Nanobody variants against a carboxymuconolactone decarboxylase-like protein

A phenylalanine on a helix, an aromatic landmark among lysines and glutamates, marked the site on this target, a carboxymuconolactone decarboxylase-like domain-containing protein from Bacilli.

Target sequence: MVKNPAFEEFKETFPESGVLFGELFNTVAGVALDEKTKQLVYLGILTTVRYAPAVRVHIHKALEAGATKEEIQEAMMLTIPAGGLCNFLAVFPDVKDELQR

Starting nanobody: QVQLVETGGGLVQPGGSLRLSCTASGFPFALMFMNWVRQAPGKGLEWLSGIQGFADSDYYVDSVKGRFTISRDNAKNTLYLQMNSLQPDDTAVYFCARLERERYLRGSPRDYWGQGTQVTVSS

The two are predicted to dock like this:
Amino acid sequence: MVKNPAFEEFKETFPESGVLFGELFNTVAGVALDEKTKQLVYLGILTTVRYAPAVRVHIHKALEAGATKEEIQEAMMLTIPAGGLCNFLAVFPDVKDELQR
Amino acid sequence: QVQLVETGGGLVQPGGSLRLSCTASGFPFALMFMNWVRQAPGKGLEWLSGIQGFADSDYYVDSVKGRFTISRDNAKNTLYLQMNSLQPDDTAVYFCARLERERYLRGSPRDYWGQGTQVTVSS
């Protein structure tokens, strides 16, 4: 199981906030989008904010939801025209590492 | 129709281990925050653990942290609770639940509960 170490430390240090944040995810994730689509959308968002530890987690969740490596790469590449190449390049090494697993 | 079915309960000696399973149907299990809750004899409900499907995050009440491990298999629509180092005060009926308000157990029309499985820790 791939974990985000900073988020694990956040949950340890601020346990009430950690649980509330999990409840927020449950509320906003909803059921309208299927799991694969939600993971691909979220990967695009994480790319634009350069949050590589979460990108590693959600690549694995996307694969578990049936996304192909090509779909994951395309979802993240789609951030370039509006979000910029630099945001993509900031997470690209992590993407390559996780997709080789 | 929503169904949650727990299995794996039983009698175990102090210090022993059990693994509970909960098979879900009738809702998009992989998308849901899923929970384990227990009720000891003559006591109220106690939330123990929950697991987020989207971010793979798990949560525990302090009294079981380090001893209990929640997990899920979305391909099998199954929730698990691995319980180690069991003590007599862990004796309870254990419920699998999909709860609108996880830790607070406030009740909601959208809450769904399994029938429960009995765990008894005794010599």
């Amino acid at each position: 199981m791939v974990k985000n170490p900073a988020f694990e430390e956040f949950k340890e240090t601020f346990p009430e906030s950690g649980v509330l944040f999990g409840e927020l995810f449950n509320t906003v994730a909803g059921v309208a989008l299927d799991e694969k689509t939600k993971q691909l959308v979220y990967l695009g968002i994480l790319t634009t904010v350069r949050y590589a530890p979460a990108v590693r987690v959600h690549i694995h969740k996307a694969l578990e939801a049936g996304a192909t490596k090509e779909e994951i790469q395309e979802a993240m590449m789609l951030t370039i025209p509006a979000g910029g190449l630099c945001n993509f390049l900031a997470v690209f090494p992590d993407v390559k590492d996780e997709l080789q697993r | 129709q929503v169904q949650l079915v727990e299995t794996g309960g039983g009698l175990v000696q102090p210090g022993g281990s059990l693994r509970l399973s909960c098979t879900a149907s009738g809702f998009p299990f992989a998308l849901m925050f899923m929970n384990w809750v227990r009720q000891a004899p003559g006591k109220g409900l106690e939330w123990l653990s929950g697991i987020q499907g989207f971010a793979d995050s798990d949560y525990y009440v302090d009294s079981v942290k380090g001893r209990f491990t929640i997990s899920r298999d979305n391909a099998k629509n199954t929730l698990y609770l691995q319980m180690n180092s069991l003590q007599p005060d862990d004796t309870a009926v254990y419920f699998c639940a999909r709860l609108e308000r996880e830790r607070y157990l406030r009740g909601s029309p959208r809450d769904y509960w399994g029938q429960g499985t009995q765990v008894t820790v005794s010599s």

Every structure, and every judgment that binding rose, fell or held, came from computation rather than measurement. Each variant was made on the template, the best design so far, and its mutations were carried forward only where stated. Numbering ran sequentially along each chain, not by an antibody scheme.

Variant 1. L31S replaced a CDR1 leucine whose contacts were unknown, since the starting nanobody could not be placed reliably. The short version: likely better binding, and this became the template. Ser31 lightly touched the target around Ala29, Glu35 and Lys38, suggesting that a small polar group suited this partly charged spot.

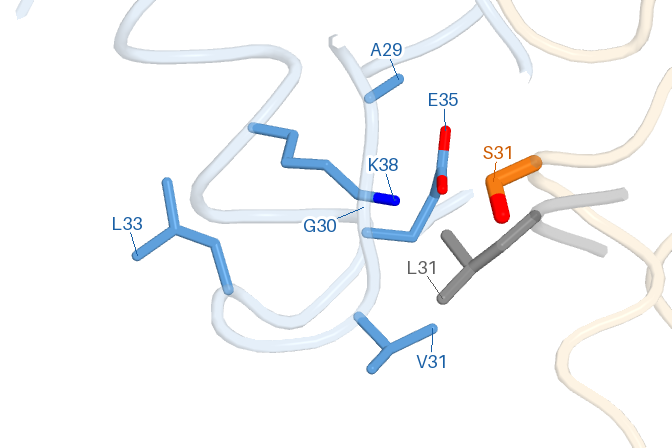
L31S near target Ala29, Glu35 and Lys38, with the old side chain gray, the new one orange and target residues blue. Each close-up shows one of several predicted models, with close polar atoms joined by dashes; the discussion ignores those that don't recur across predictions.

Variant 2. R101K exchanged a CDR3 arginine that grazed target Glu23. Predicted binding stayed put, as did the template. Lysine grazed the same residue, plausibly because it preserved the charge and much of the reach.

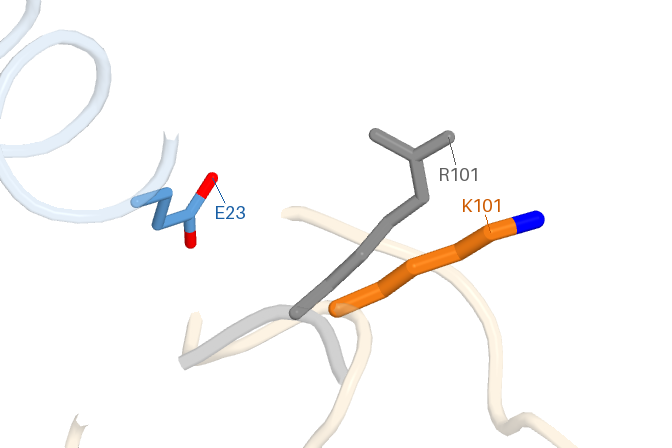
R101K beside target Glu23.

Variant 3. A55K lengthened a CDR2 alanine that just reached target Val57 and His58. The computed call was a large loss. No dependable pose remained; perhaps the charge was unwelcome near the target's phenylalanines and Lys61.

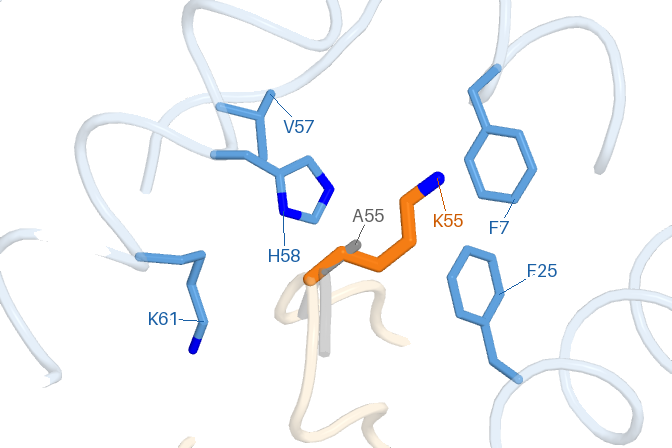
A55K among target Phe7, Phe25, Val57, His58 and Lys61.

Variant 4. A30N altered a CDR1 alanine that brushed target Glu35. In short, binding was likely unchanged, and the template stood. Asparagine remained equally peripheral, and a new hydrogen bond from binder Ser31 to target Lys38 brought no evident benefit.

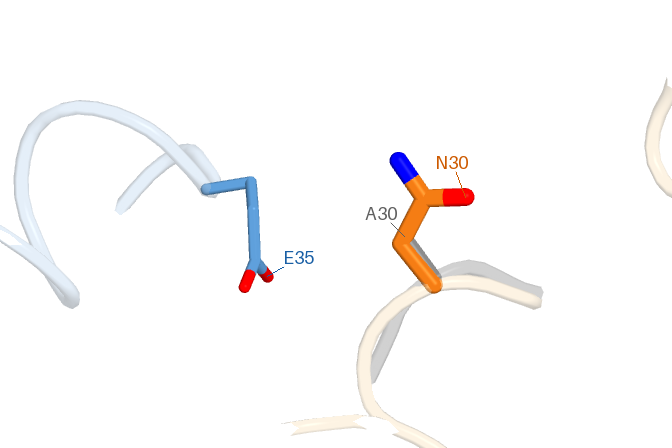
A30N beside target Glu35.

Variant 5. F33R/Y59V replaced two aromatics: CDR1 Phe33 lay against target Gly22 and Glu23, and CDR2 Tyr59 against target Lys11, Gly18 and Val19. Modelled binding went down sharply. The nanobody had no convincing placement, possibly for want of flat rings over the helix's glycines, though neither mutation could be blamed alone.

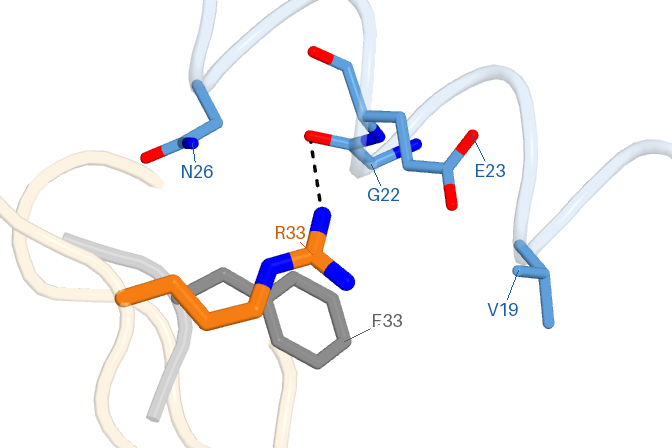
F33R with target Val19, Gly22, Glu23 and Asn26.

Variant 6. F54Y added a hydroxyl to CDR2 Phe54, which nestled among target Phe25, Lys38, Gln39, Tyr42 and His58. The prediction was a large loss, with no trustworthy pose. The pocket probably lacked room or a hydrogen-bond partner for a buried hydroxyl.

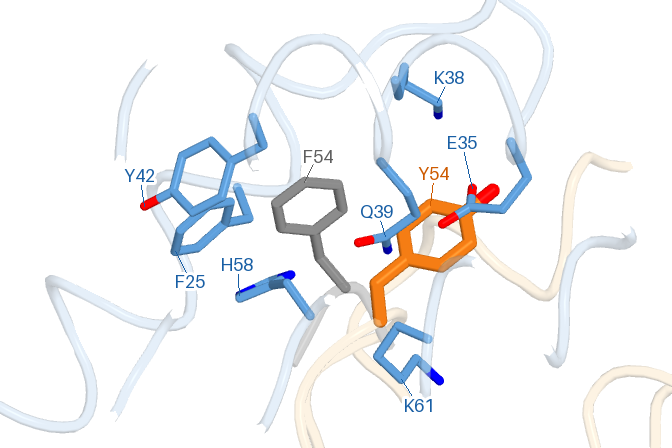
F54Y laid onto the template's pose, among target Phe25, Lys38, Gln39, Tyr42 and His58.

Variant 7. F33I/R101Q changed both the ring over target Gly22 and Glu23 and the arginine skimming that glutamate. The short version: likely worse binding. Ile33 leaned on target Asn26 instead, while Gln101 still skimmed Glu23. Lost ring packing may have outweighed new hydrogen bonds from binder Ser31, but a positive charge had gone too.

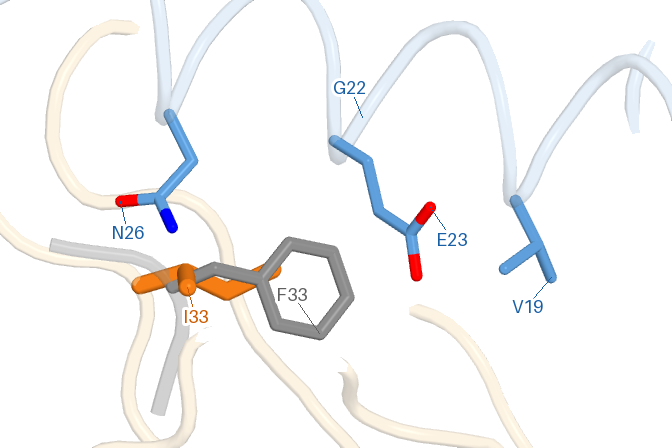
F33I with target Val19, Gly22, Glu23 and Asn26.

Variant 8. S31D put an acid in place of the serine lying close to target Glu35 and Lys38. Expected binding went down, and the pose became uncertain. Repulsion from Glu35 was plausible; considering leucine as well, the position seemed to prefer something small and neutral.

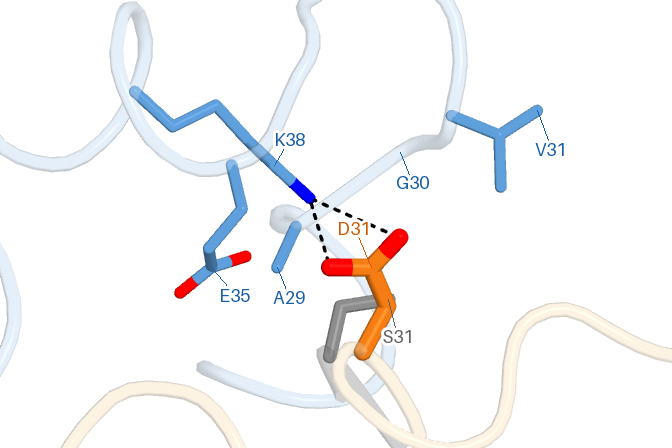
S31D near target Ala29, Glu35 and Lys38.

Variant 9. M32T/R103W replaced a CDR1 methionine that grazed target Asn26 and a CDR3 arginine resting on target Val19. The computed call was a loss. With two mutations and no reliable complex, the cause remained open.

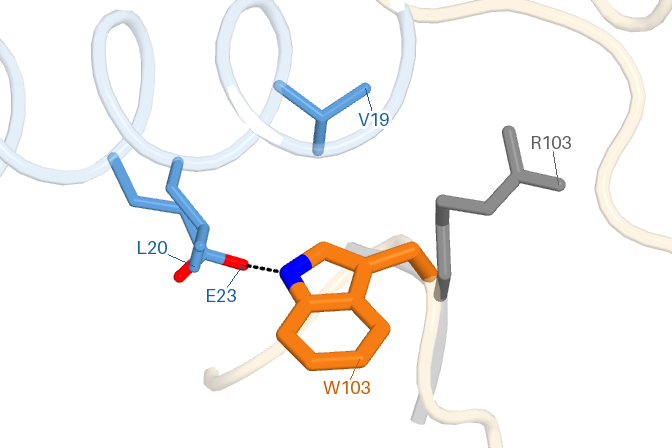
R103W near target Val19, Leu20 and Glu23.

Variant 10. Y59M replaced the tyrosine that covered target Lys11, Gly18 and Val19 and hydrogen-bonded to the Gly18 backbone. In brief, binding was likely far worse. No credible pose emerged, presumably because methionine supplied neither the flat ring nor the hydroxyl.

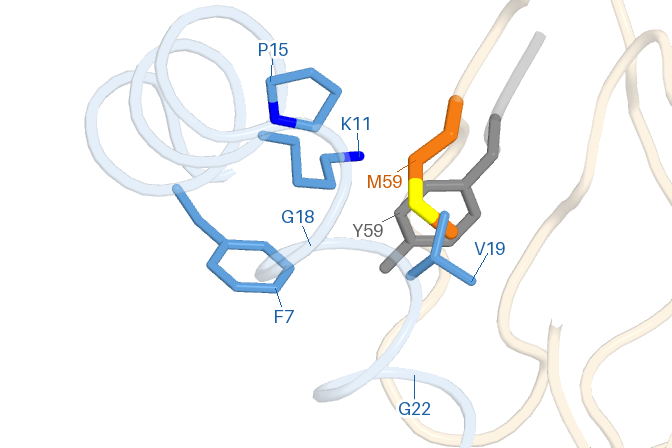
Y59M with target Lys11, Gly18 and Val19.

Variant 11. G53Q gave a side chain to a CDR2 glycine whose backbone hydrogen-bonded to target Lys61. Predicted binding fell. That bond survived, but binder Gln52 lost its packing on target Gly22, and binder Tyr59 its bond to target Gly18, suggesting that the added bulk shifted the loop.

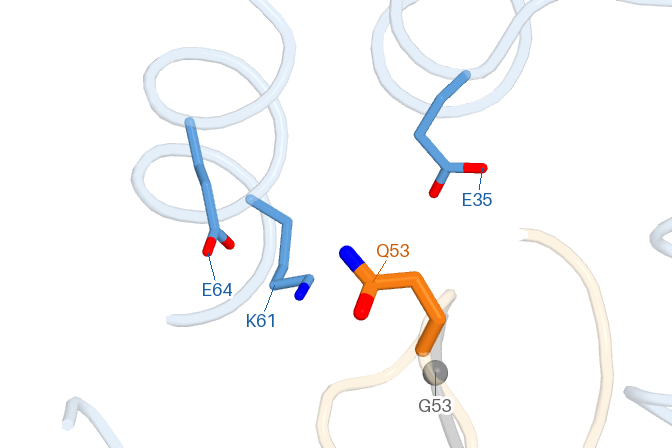
G53Q near target Glu35, Lys61 and Glu64.

Variant 12. Q52M swapped a CDR2 glutamine lying against target Gly22 and Phe25. The modelled result was a loss. Methionine kept both contacts, but binder Glu102 lost its backbone hydrogen bond to target Glu23, so the cost may have been indirect.

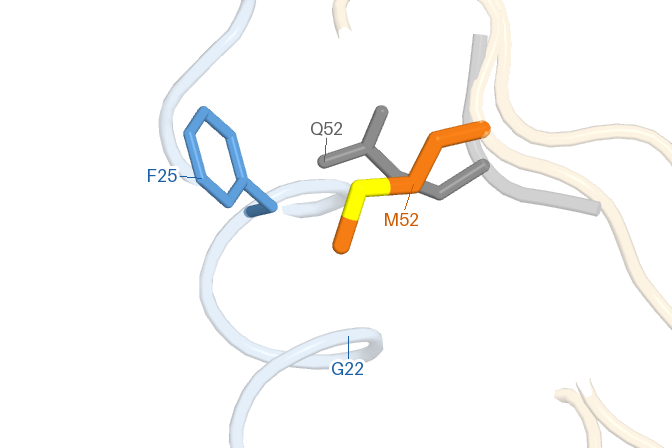
Q52M beside target Gly22 and Phe25.

Variant 13. E100L changed a CDR3 glutamate with no persistent contact on the target. The short version: likely worse binding, with the placement in doubt. The contacts did not explain this; the glutamate may have supported the loop's shape.

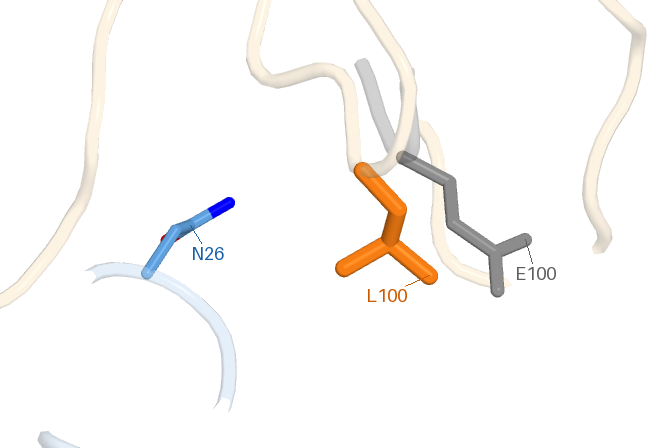
E100L near target Asn26.

Variant 14. A30R placed a long, positive side chain where alanine brushed target Glu35. Computed binding went down, leaving no settled pose. Despite the complementary charge, arginine was perhaps too large for a spot that had tolerated asparagine.

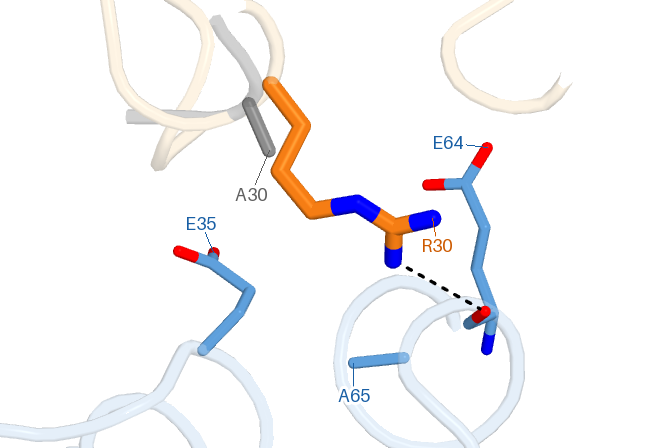
A30R near target Glu35, Glu64 and Ala65.

Variant 15. A30S/E102V changed the same alanine along with CDR3 Glu102, which hydrogen-bonded to target Asn26 and lay against the like-charged Glu23. The predicted call was a gain, and both mutations entered the template. Ser30 packed against target Glu35, while Val102 covered target Val19 and Glu23 and retained the backbone bond to the latter. Binder Arg103 traded Val19 for a salt bridge to target Glu16. Relieved repulsion and closer packing could both have helped, but neither mutation was tested alone.

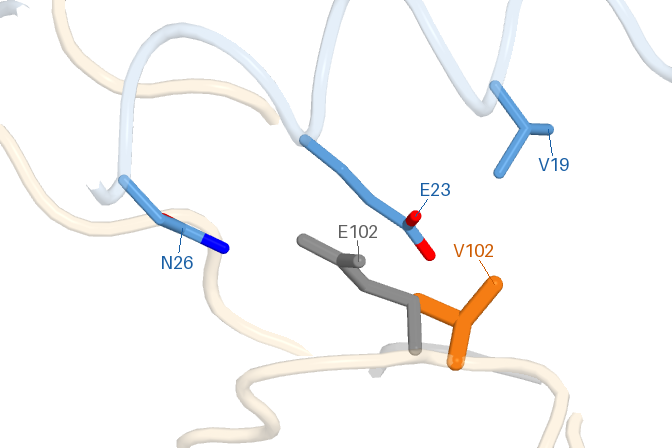
E102V with target Val19, Glu23 and Asn26.

Variant 16. F33Q/F54Y altered the ring over target Gly22 and Glu23 and the ring in the pocket by target Tyr42. In short, binding was likely far worse, with no secure pose. F54Y alone had fared similarly on the previous template, so the glutamine's share was unknown.

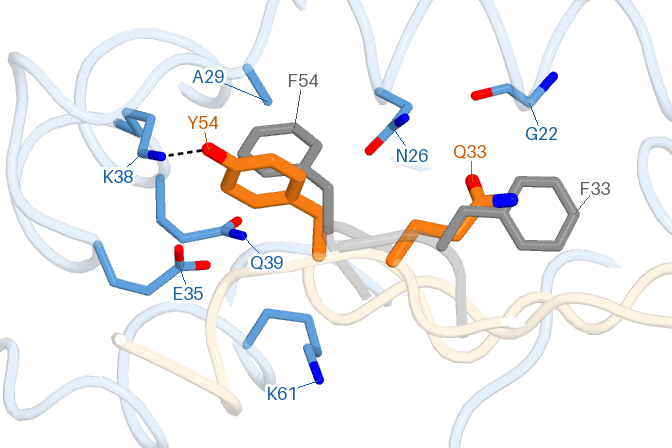
F33Q/F54Y with target Gly22, Asn26, Lys38 and Gln39.

Variant 17. F33W/Q52E enlarged the ring over target Gly22 and Glu23 and made an acid of the glutamine against target Gly22 and Phe25. Expected binding dropped. Trp33 kept its contacts and added packing on target Asn26, but Glu52 only grazed Phe25, and binder Tyr59 lost its bond to target Gly18. Either bulk or charge could have displaced CDR2.

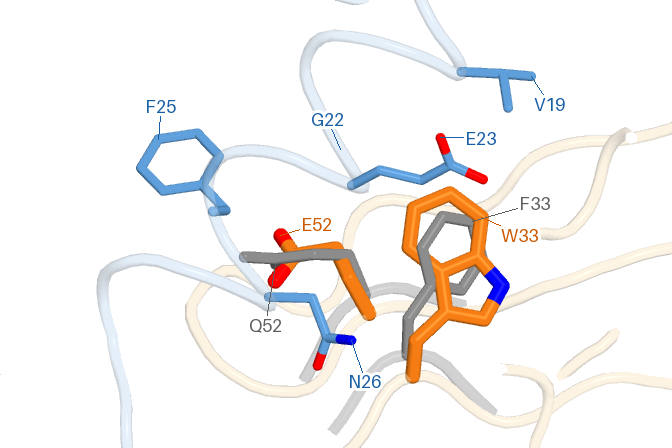
F33W/Q52E with target Gly22, Glu23, Phe25 and Asn26.

Variant 18. A55I enlarged the alanine that lightly touched target Val57, His58 and Lys61. The computed call was a gain, and the mutation was kept. Ile55 packed against target Phe7, Phe21, Phe25 and His58, while target Asn26 exchanged a backbone partner, binder Phe33, for Leu99. Isoleucine apparently filled an aromatic hollow for which alanine was too small and lysine too polar.

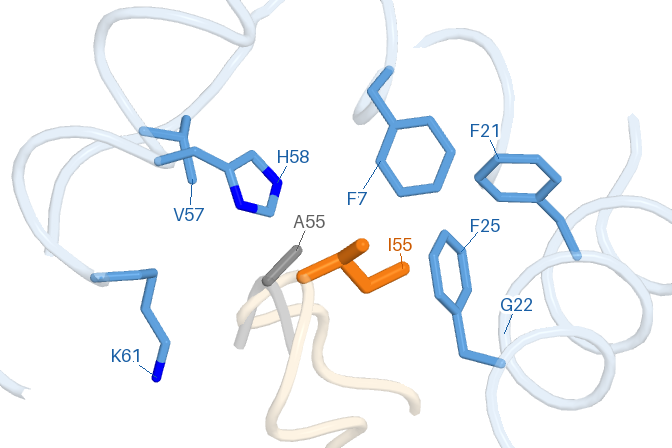
A55I among target Phe7, Phe21, Phe25 and His58.

The best design overall was variant 18, carrying A30S/L31S/A55I/E102V. Its interface was modelled with confidence, and it was predicted to bind far better than the start.

Final nanobody: QVQLVETGGGLVQPGGSLRLSCTASGFPFSSMFMNWVRQAPGKGLEWLSGIQGFIDSDYYVDSVKGRFTISRDNAKNTLYLQMNSLQPDDTAVYFCARLERVRYLRGSPRDYWGQGTQVTVSS

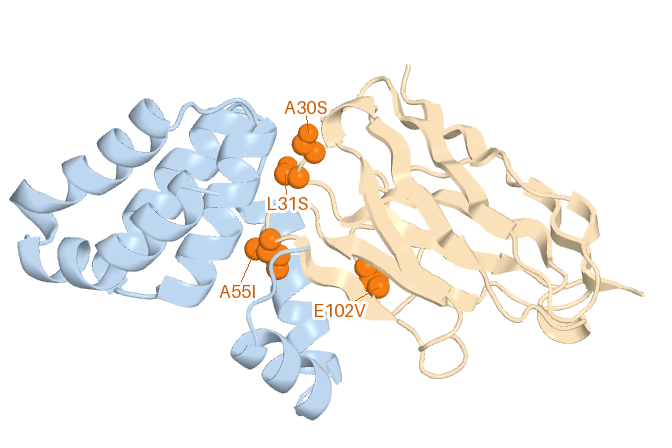
The whole final complex, with the target pale blue, the binder pale orange and side chains differing from the start as orange spheres.

Against this target, the predictions favored an interface built on CDR2. Binder Phe54 and Ile55 supplied hydrophobic bulk around target Phe25, Tyr59 offered a ring and a hydrogen bond to target Gly18, and the loop did best with Gln52 and Gly53. Salt bridges from binder Asp58 to target Lys3 and Lys11, and from framework Lys65 to target Glu12, were also modelled but never probed. In CDR1, the favored pattern was small residues at 30 and 31, with Ser31 bonded to target Lys38, and phenylalanine at 33, although that position was only changed in pairs. In CDR3, the best design held a neutral valine at 102 beside target Glu23 and retained Glu100. The predictions argued against a hydroxyl on the ring at 54, lysine at 55, arginine at 30, leucine or aspartate at 31, and giving up the tyrosine at 59.